# Changes to a minibinder against a Bacillus DUF3168 protein

The target was a DUF3168 domain-containing protein from Bacillus.

Target sequence: MNFEAKTELTKALTSDEPLKSLVTGGFHNRYSNDVTKYPRVIITEIQNKDEGFYDNKSQGSALRFQLSIFCNTQTVSNETKIAKQIDNVMKNIEYTCYDSQDLFEEDNEIYHKAMRYRKSIFN

Starting minibinder: METRRVRYTLNNGEQVTIERVEEDGRTTLTLYSDDGSAPIDVEDPEDIDISLLPLEIIEEALEEARRRAQ

Co-folded model of the target and the binder:
């Protein structure tokens, strides 16, 4: 496992000024029904496991993260712009987008774009 | 009783709704589609974030919903 990956990823996203100016609801680690500030991004670690065996020793970690953009009706027009800027940041830190999913939180009428990224790192 | 409903738009544009209901210490997950509904059988459903479901699980439940509707 790599114990620094989420902290490093979070720092890359939160230190990007164009992205920070778009995501006025901030970056978070948990979904909550009680939030009223949008757009917001939730960062979820999906996978962090040993891989890359060389001479029968693990040489690295397989990482997967979901980055979720939440927008209400007043902010959803910025969703694609936020997604593009997230992708720019993630590409710069060598993550590859392997999936995306359009979701809608029906109870709160919130638009949710899930972007799924993977990276294999050498320890 | 607590509920969360998340609508997925699949790659072909089809929409399904995943519902999580927590009641009396039990958690149930259900897929709803235009063609019907089916339970989503997963281990420890109380620990599942329904916005993180693999597409394989959603597609399996959708196929089951279609079978039940026939």
């Amino acid at each position: 496992m790599n114990f620094e990956a989420k902290t490093e990823l979070t720092k890359a996203l939160t230190s990007d000024e164009p992205l920070k100016s778009l995501v006025t609801g901030g970056f978070h680690n948990r979904y909550s029904n009680d939030v009223t500030k949008y757009p917001r991004v939730i960062i979820t670690e999906i996978q962090n496991k040993d891989e890359g065996f060389y001479d029968n020793k693990s040489q690295g970690s397989a990482l997967r993260f979901q980055l979720s953009i939440f927008c209400n009706t007043q902010t959803v027009s910025n969703e694609t712009k936020i997604a593009k800027q997230i992708d720019n940041v993630m590409k710069n830190i060598e993550y590859t987008c392997y999936d995306s999913q359009d979701l809608f939180e029906e109870d709160n009428e919130i638009y949710h774009k899930a972007m799924r990224y993977r990276k294999s790192i050498f320890n | 009783m607590e509920t969360r409903r998340v609508r997925y738009t699949l790659n072909n544009g089809e929409q399904v709704t995943i519902e999580r209901v927590e009641e009396d210490g039990r958690t149930t997950l259900t897929l709803y589609s235009d063609d019907g509904s089916a339970p989503i059988d997963v281990e420890d459903p109380e620990d599942i974030d329904i916005s993180l479901l693999p597409l394989e699980i959603i597609e399996e439940a959708l196929e089951e919903a279609r079978r039940r509707a026939q």

All structures and binding outcomes here were predicted by computation, and none was measured.

## Threonine 3 to valine and leucine 53 to glutamine

Predicted binding moved sharply downward from that of the starting design, which served as the template. Both binder residues lay in loops, Thr3 just grazing the target's Asp107 and Leu53 its Arg116. The mutant could not be placed reliably on the target, and such light contacts did not explain so large a loss. Neither change was kept.

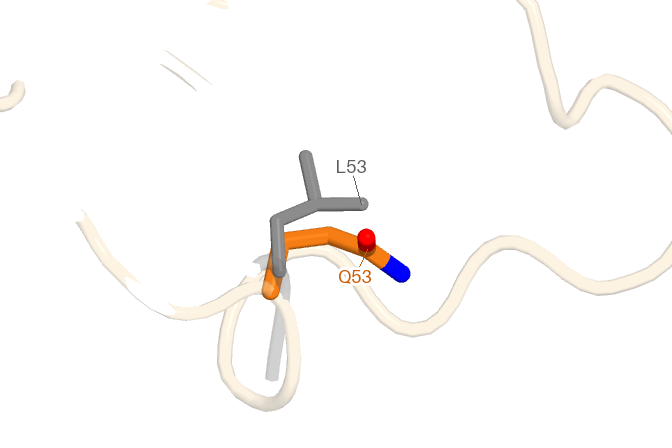
Leucine 53 to glutamine, with the old side chain gray and the new one orange; target residues, otherwise blue, are too distant to be drawn. Only one of the repeated predictions is pictured each time, with dashes for its possible hydrogen bonds; the description keeps to bonds found in a majority of the models.

## Arginine 4 to glutamine, leucine 10 to alanine, serine 51 to valine and leucine 53 to methionine

These changes hurt predicted binding badly and were dropped. In the template, Arg4 lay against the target's Tyr31 and formed a salt bridge with its Glu105, while Ser51 made a backbone hydrogen bond to target Arg116. Binder Leu10, on the first strand, and Leu53 were marginal contacts. Glutamine lacks the charge for that salt bridge, a plausible cost, but no dependable complex emerged and no single change could be blamed.

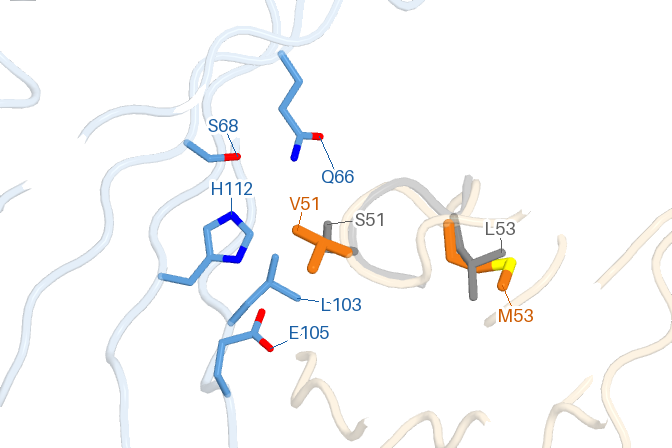
Serine 51 to valine and leucine 53 to methionine, overlaid on the template's pose near target Gln66, Leu103, Glu105 and His112.

## Leucine 55 to lysine

Compared with the template, leucine 55 to lysine produced tighter predicted binding. The leucine, in the binder's first helix, had only brushed target Gln101. Lysine instead lay along the target's Asp99, formed a salt bridge with it and hydrogen-bonded to the backbone of its Ser100. A long, positive side chain apparently suited this polar, acidic stretch of strand better than a hydrocarbon did.

Nearby, binder Ser51 and Leu53 gained backbone hydrogen bonds to target Gln66 and Arg116, respectively, although binder Thr17 lost its packing against target Glu106. This mutant became the template.

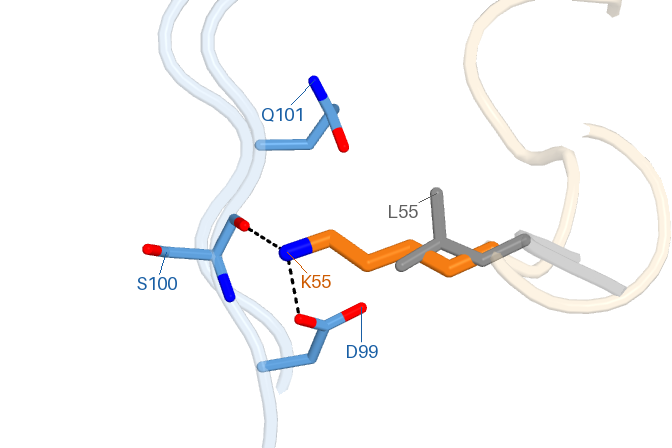
Leucine 55 to lysine, beside target Asp99, Ser100 and Gln101.

## Arginine 4 to proline and leucine 52 to phenylalanine

The predicted consequence for complex formation was a large loss, and the template stood. Binder Arg4 had paired with target Glu105, and the loop residue Leu52 had rested on Thr44 and Gln66 in the target's strands. Proline removes the charge and restricts the backbone, while phenylalanine needs room for a rigid ring. Either might explain why the mutant found no convincing position.

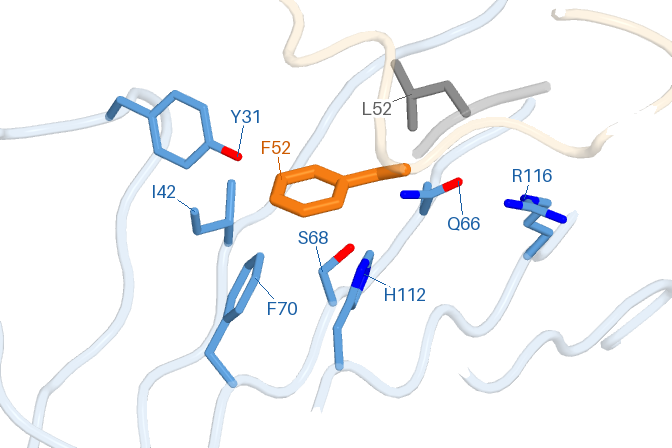
Leucine 52 to phenylalanine, among target residues including Tyr31, Gln66, Phe70 and Arg116.

## Serine 51 to arginine

For this binder, serine 51 to arginine hindered predicted binding. The arginine reached from its loop to the target's Tyr31, Glu105 and His112 and formed a salt bridge with Glu105. It kept serine's backbone hydrogen bond to target Gln66, but not the one to Arg116.

Meanwhile, binder Arg4 lost its own salt bridge to Glu105, and binder Arg5 lost its salt bridge and backbone hydrogen bond to target Asp107. Arg51 may have competed with Arg4 for the same carboxylate, an exchange that did not pay in this template. Serine was retained.

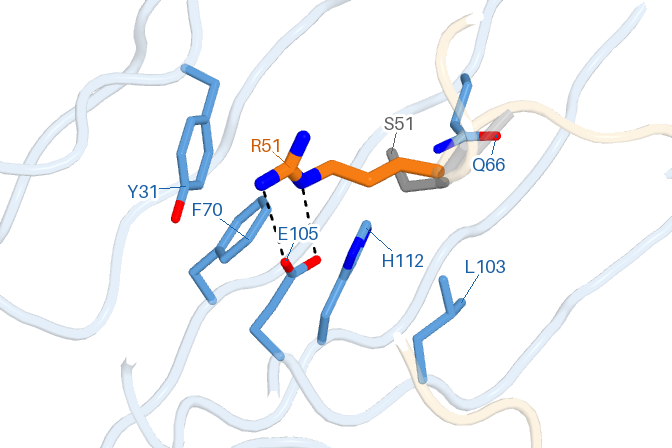
Serine 51 to arginine, with target Tyr31, Gln66, Glu105 and His112.

## Arginine 4 to serine and leucine 52 to serine

This mutant's expected affinity sank far below the template's, and it was discarded. Serine could offer neither the charge that binder Arg4 presented to target Glu105 nor the nonpolar bulk that binder Leu52 set against target Thr44 and Gln66. Both patches probably suffered, although the modelled complex was too uncertain to show it.

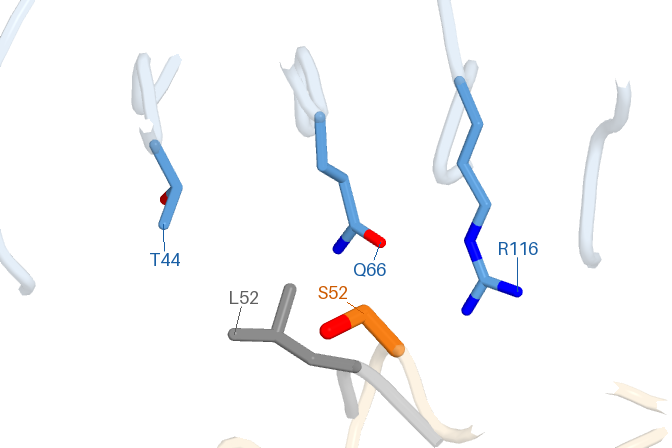
Leucine 52 to serine, overlaid on the template's pose near target Thr44, Gln66 and Arg116.

## Serine 51 to arginine, leucine 52 to glutamine, lysine 55 to leucine and isoleucine 57 to leucine

The direction of predicted binding was steeply downward, so the template stayed. No trustworthy arrangement was found. Returning binder position 55 to leucine removed the charge paired with target Asp99, and glutamine put a polar amide where Leu52 had met target Thr44 and Gln66. Arg51 had already been unfavorable alone, whereas Ile57, in the binder's helix, had no steady contact to lose.

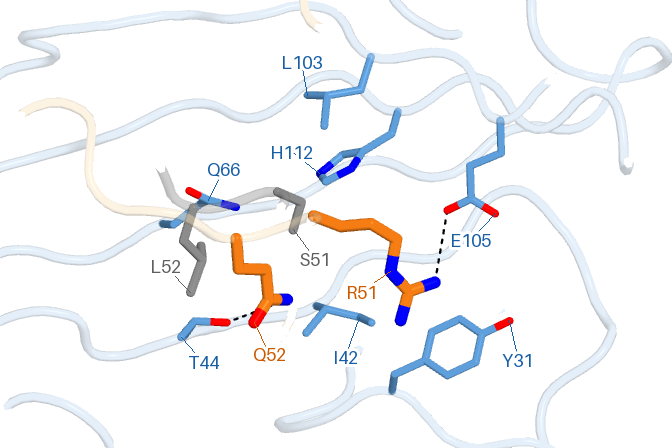
Serine 51 to arginine and leucine 52 to glutamine, with target Tyr31, Thr44, Gln66 and Glu105.

## Valine 6 to alanine, leucine 52 to arginine, leucine 53 to methionine and proline 54 to phenylalanine

Together these changes severely hurt modelled binding and were not kept. Val6, on the binder's first strand, had leaned on target Leu103. In the binder's loop, Leu52 had covered target Thr44 and Gln66, Leu53 had made a backbone hydrogen bond to target Arg116, and Pro54 had skimmed the same arginine. Rewriting that loop, stiff proline included, may have altered its shape, but there was no reliable complex to inspect.

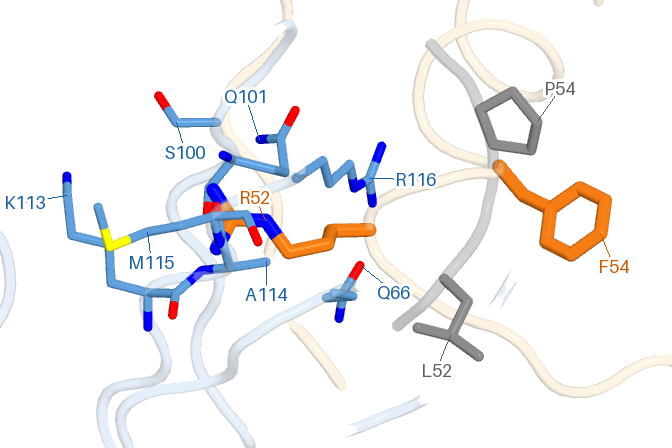
Leucine 52 to arginine and proline 54 to phenylalanine, overlaid on the template's pose near target Gln66, Gln101 and Arg116.

## Leucine 52 to glutamine

Set against the template, leucine 52 to glutamine alone produced far looser predicted binding. Glutamine still touched target Gln66 but no longer packed against Thr44, and the neighboring binder residue Leu53 lost its backbone hydrogen bond to target Arg116. Since the two side chains are similar in size, leucine's branched, nonpolar tip was probably what seated the loop. Leucine stayed.

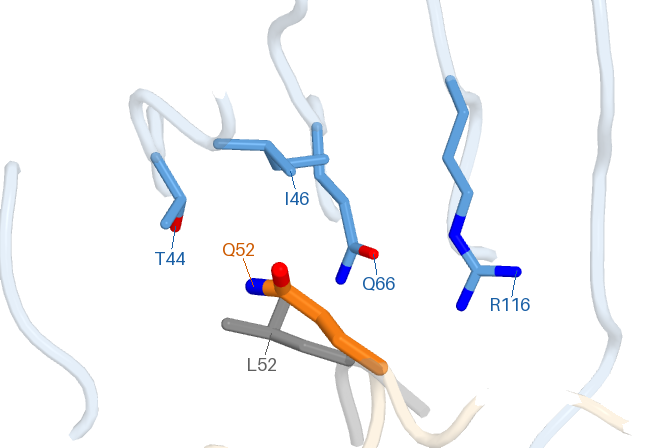
Leucine 52 to glutamine, with target Thr44, Ile46, Gln66 and Arg116.

## Valine 6 to methionine, threonine 9 to tyrosine, proline 54 to aspartate and lysine 55 to asparagine

For complex formation, the computed result was a heavy loss, and the set was rejected. On the binder's strand, Val6 had met target Leu103, and Thr9 had made backbone hydrogen bonds with target Gln101 and Asp102. Larger residues may have fitted poorly there. The other changes removed the positive partner of target Asp99 and put an acid next door. Without a credible bound structure, these effects remained conjecture.

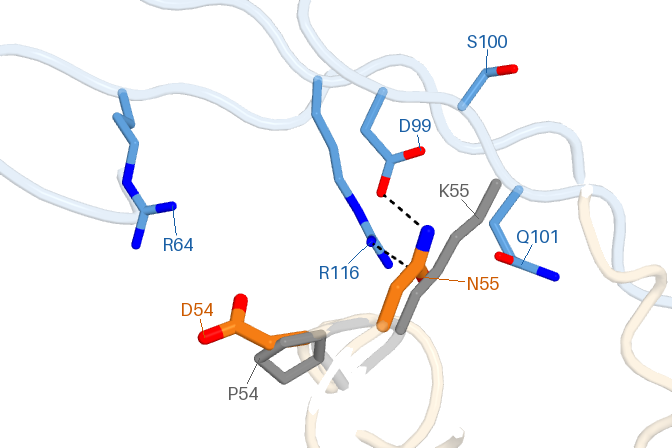
Lysine 55 to asparagine and proline 54 to aspartate, with target Arg64, Asp99, Gln101 and Arg116.

## Arginine 5 to leucine, valine 6 to threonine, leucine 52 to phenylalanine and proline 54 to lysine

In this binder, the combination greatly hindered predicted binding and gave no well-defined complex. Binder Arg5 had paired backbones with target Glu106 and formed a salt bridge with Asp107, which leucine could not supply. Threonine added polarity where Val6 met target Leu103, phenylalanine again replaced Leu52, and lysine brought positive charge near target Arg116. Any of these could have contributed, and none was carried forward.

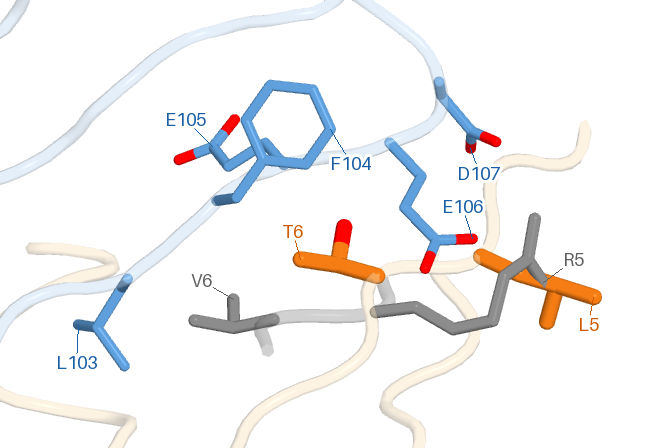
Arginine 5 to leucine and valine 6 to threonine, along target Leu103 through Asp107.

## Tyrosine 8 to histidine

With tyrosine 8 changed to histidine, predicted affinity fell far below the template's. Tyr8, on the binder's first strand, had lain across the target's Gln101 and Leu103, and its replacement alone left the binder's placement uncertain. The smaller, more polar ring presumably covered that surface poorly, so tyrosine was retained.

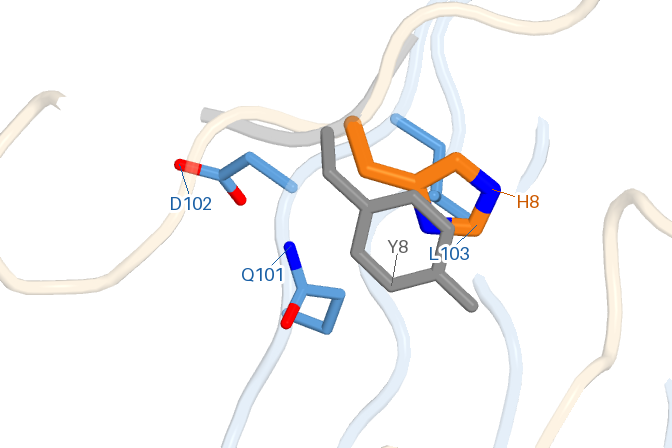
Tyrosine 8 to histidine, with target Gln101, Asp102 and Leu103.

## Arginine 7 to histidine and threonine 9 to glutamate

Computed binding went strongly downward, leaving the template in place. Binder Arg7 and Thr9 had paired backbones with target Phe104 and Asp102, as neighboring strands do in a sheet, and Arg7 had also packed against Phe104 and Glu106. The mutant had no clear binding mode. Removing a positive charge and adding a negative one probably suited this acidic target strand badly.

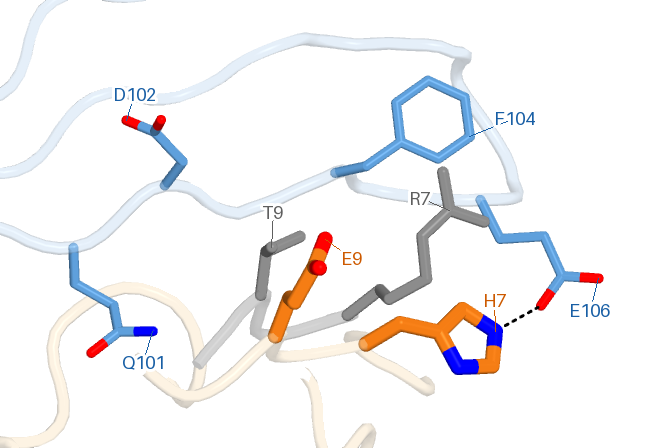
Arginine 7 to histidine and threonine 9 to glutamate, with target Gln101, Asp102, Phe104 and Glu106.

## Asparagine 11 to proline, aspartate 35 to phenylalanine, serine 51 to arginine and lysine 55 to serine

These changes helped predicted binding, and all four entered the template. Binder Arg51 again lay against target Tyr31, Glu105 and His112 with a salt bridge to Glu105, but now held backbone hydrogen bonds to both Gln66 and Arg116. Binder Ser55 replaced the lysine's contacts with hydrogen bonds to target Asp99 and Gln101. Binder Val6 gained packing against target Glu105, and Leu53 a backbone hydrogen bond to target Gln101.

As with Arg51 alone, binder Arg4 lost its salt bridge and Arg5 its bonds to target Asp107. Perhaps the smaller Ser55 let the loop settle well enough to outweigh that cost. Binder loop positions 11 and 35 made no steady target contact before or after, but could have acted through the fold, so the credit belonged to the set.

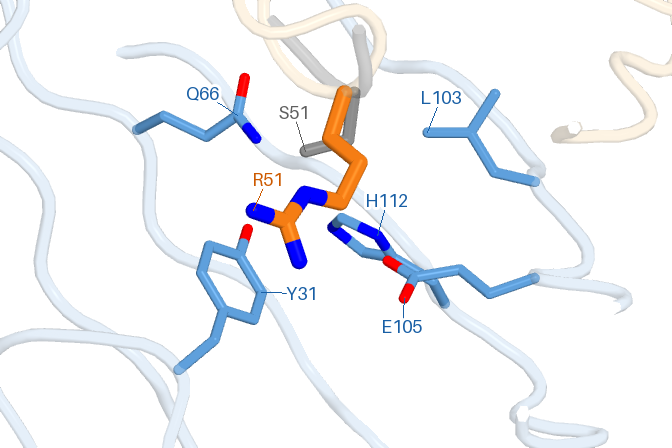
Serine 51 to arginine, with target Tyr31, Gln66, Leu103, Glu105 and His112.

## Valine 6 to leucine, arginine 7 to glutamine, leucine 52 to alanine and leucine 53 to tyrosine

Relative to the new template, this mutant showed much looser predicted binding and was set aside. Binder Val6 and Arg7 had rested on target Glu105 and Phe104, Leu52 on target Thr44 and Gln66, and Leu53 had made backbone hydrogen bonds to target Gln101 and Arg116. Alanine was probably too short to stand in for Leu52, but strand and loop changed together, and the complex was poorly defined.

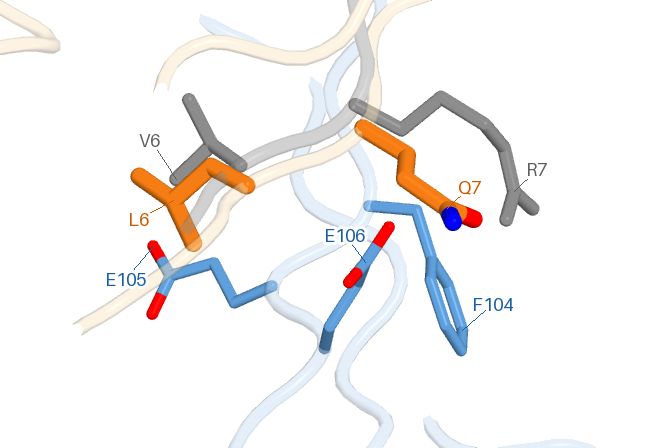
Arginine 7 to glutamine and valine 6 to leucine, overlaid on the template's pose near target Phe104, Glu105 and Glu106.

## Arginine 5 to asparagine, threonine 9 to asparagine, serine 55 to histidine and isoleucine 58 to glutamine

The modelled effect on complex formation was a major loss, and the template held. Binder Arg5 and Thr9 had paired backbones with target Glu106 and Asp102, and asparagine, a poor strand former, may have weakened that pairing. In the binder's helix, histidine may not have reproduced Ser55's bonds to target Asp99 and Gln101, while Ile58 had only grazed Gln101. The mutant's position was too doubtful to check these ideas.

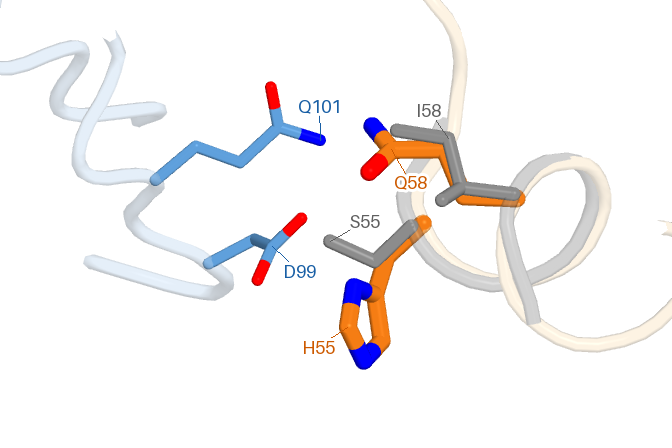
Serine 55 to histidine and isoleucine 58 to glutamine, overlaid on the template's pose near target Asp99 and Gln101.

## Arginine 4 to lysine and glutamate 43 to proline

This mutant's predicted affinity rose above the template's, and both changes were kept. Binder Arg4 had by now only brushed target Asp107, whereas Lys4 made a backbone hydrogen bond to it. Alongside, binder Thr3 gained packing and a hydrogen bond with target Glu105, and Arg5 gained a salt bridge with target Glu106. The binder's amino-terminal segment thus seemed better seated against this acidic patch. Its loop position 43 had no steady target contact in either form, though proline may have helped by stiffening the loop.

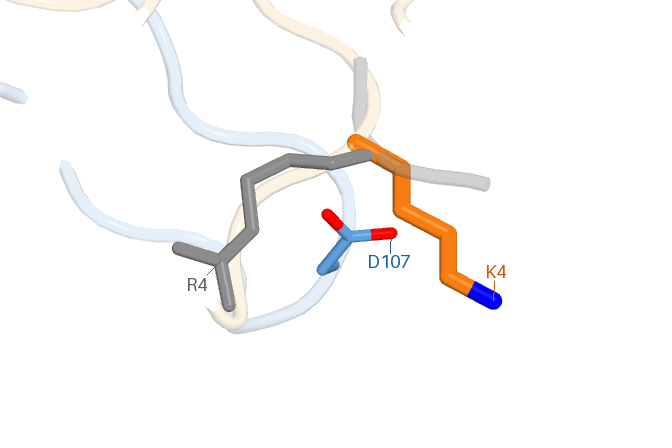
Arginine 4 to lysine, beside target Asp107.

## Arginine 7 to valine and leucine 52 to tyrosine

For this binder, the pair strongly hindered predicted binding and was dropped. Binder Arg7 had lain on target Phe104 and formed a salt bridge with Glu106, and valine has neither its reach nor its charge. Tyrosine put a large ring where Leu52 had fitted against target Thr44 and Gln66. Either could have been responsible for the lack of a convincing complex.

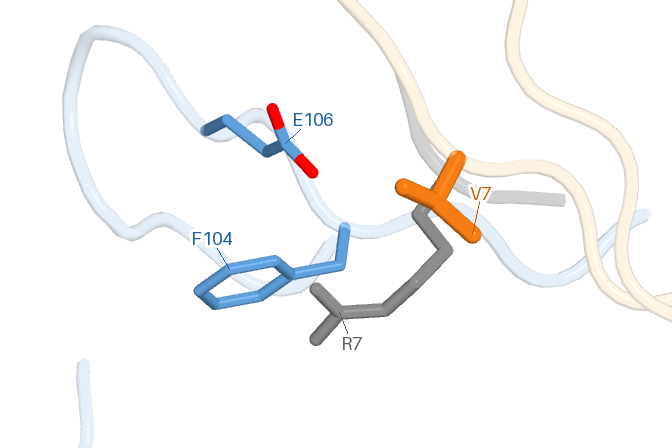
Arginine 7 to valine, with target Phe104 and Glu106.

## The final design and what the predictions favored

The best design carried lysine 4, proline 11, phenylalanine 35, proline 43, arginine 51 and serine 55. It was predicted to bind far better than the starting design, with a confidently modelled interface.

Final sequence: METKRVRYTLPNGEQVTIERVEEDGRTTLTLYSDFGSAPIDVPDPEDIDIRLLPSEIIEEALEEARRRAQ

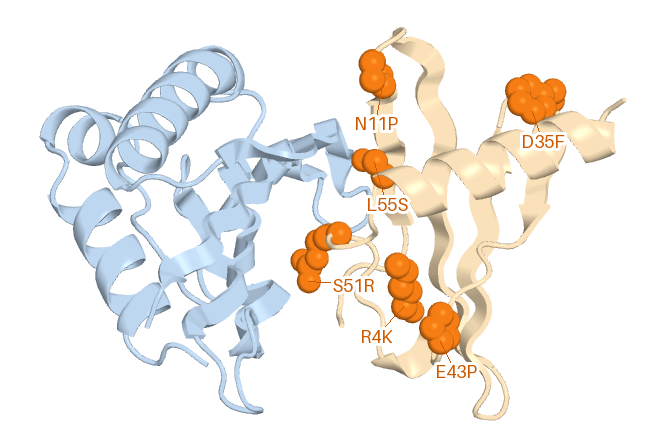
The final complex, with the target pale blue, the binder pale orange and side chains that differ from the start as orange spheres.

The predictions favored a binder strand whose residues 5, 7 and 9 paired backbones with the target's Glu106, Phe104 and Asp102. Arginines at binder positions 5 and 7 complemented this acidic edge, valine at 6 packed against it, and tyrosine at 8 covered target Gln101 and Leu103. Binder Thr3 and Lys4 added hydrogen bonds to target Glu105 and Asp107.

The binder's loop from 51 to 53 and the adjoining helix carried the rest. The predictions favored leucine at 52 against target Thr44 and Gln66, loop backbone bonds to target Gln66, Gln101 and Arg116, and lysine or serine at 55 to engage target Asp99. Arginine at 51 reached target Tyr31, Glu105 and His112, but was favored only as part of one combination.

The clearest things to avoid were histidine at binder position 8 and glutamine at 52, each very costly alone. Every other mutant that replaced Leu52, or altered the strand from 5 to 9, also fared far worse in the predictions, although always with other changes present.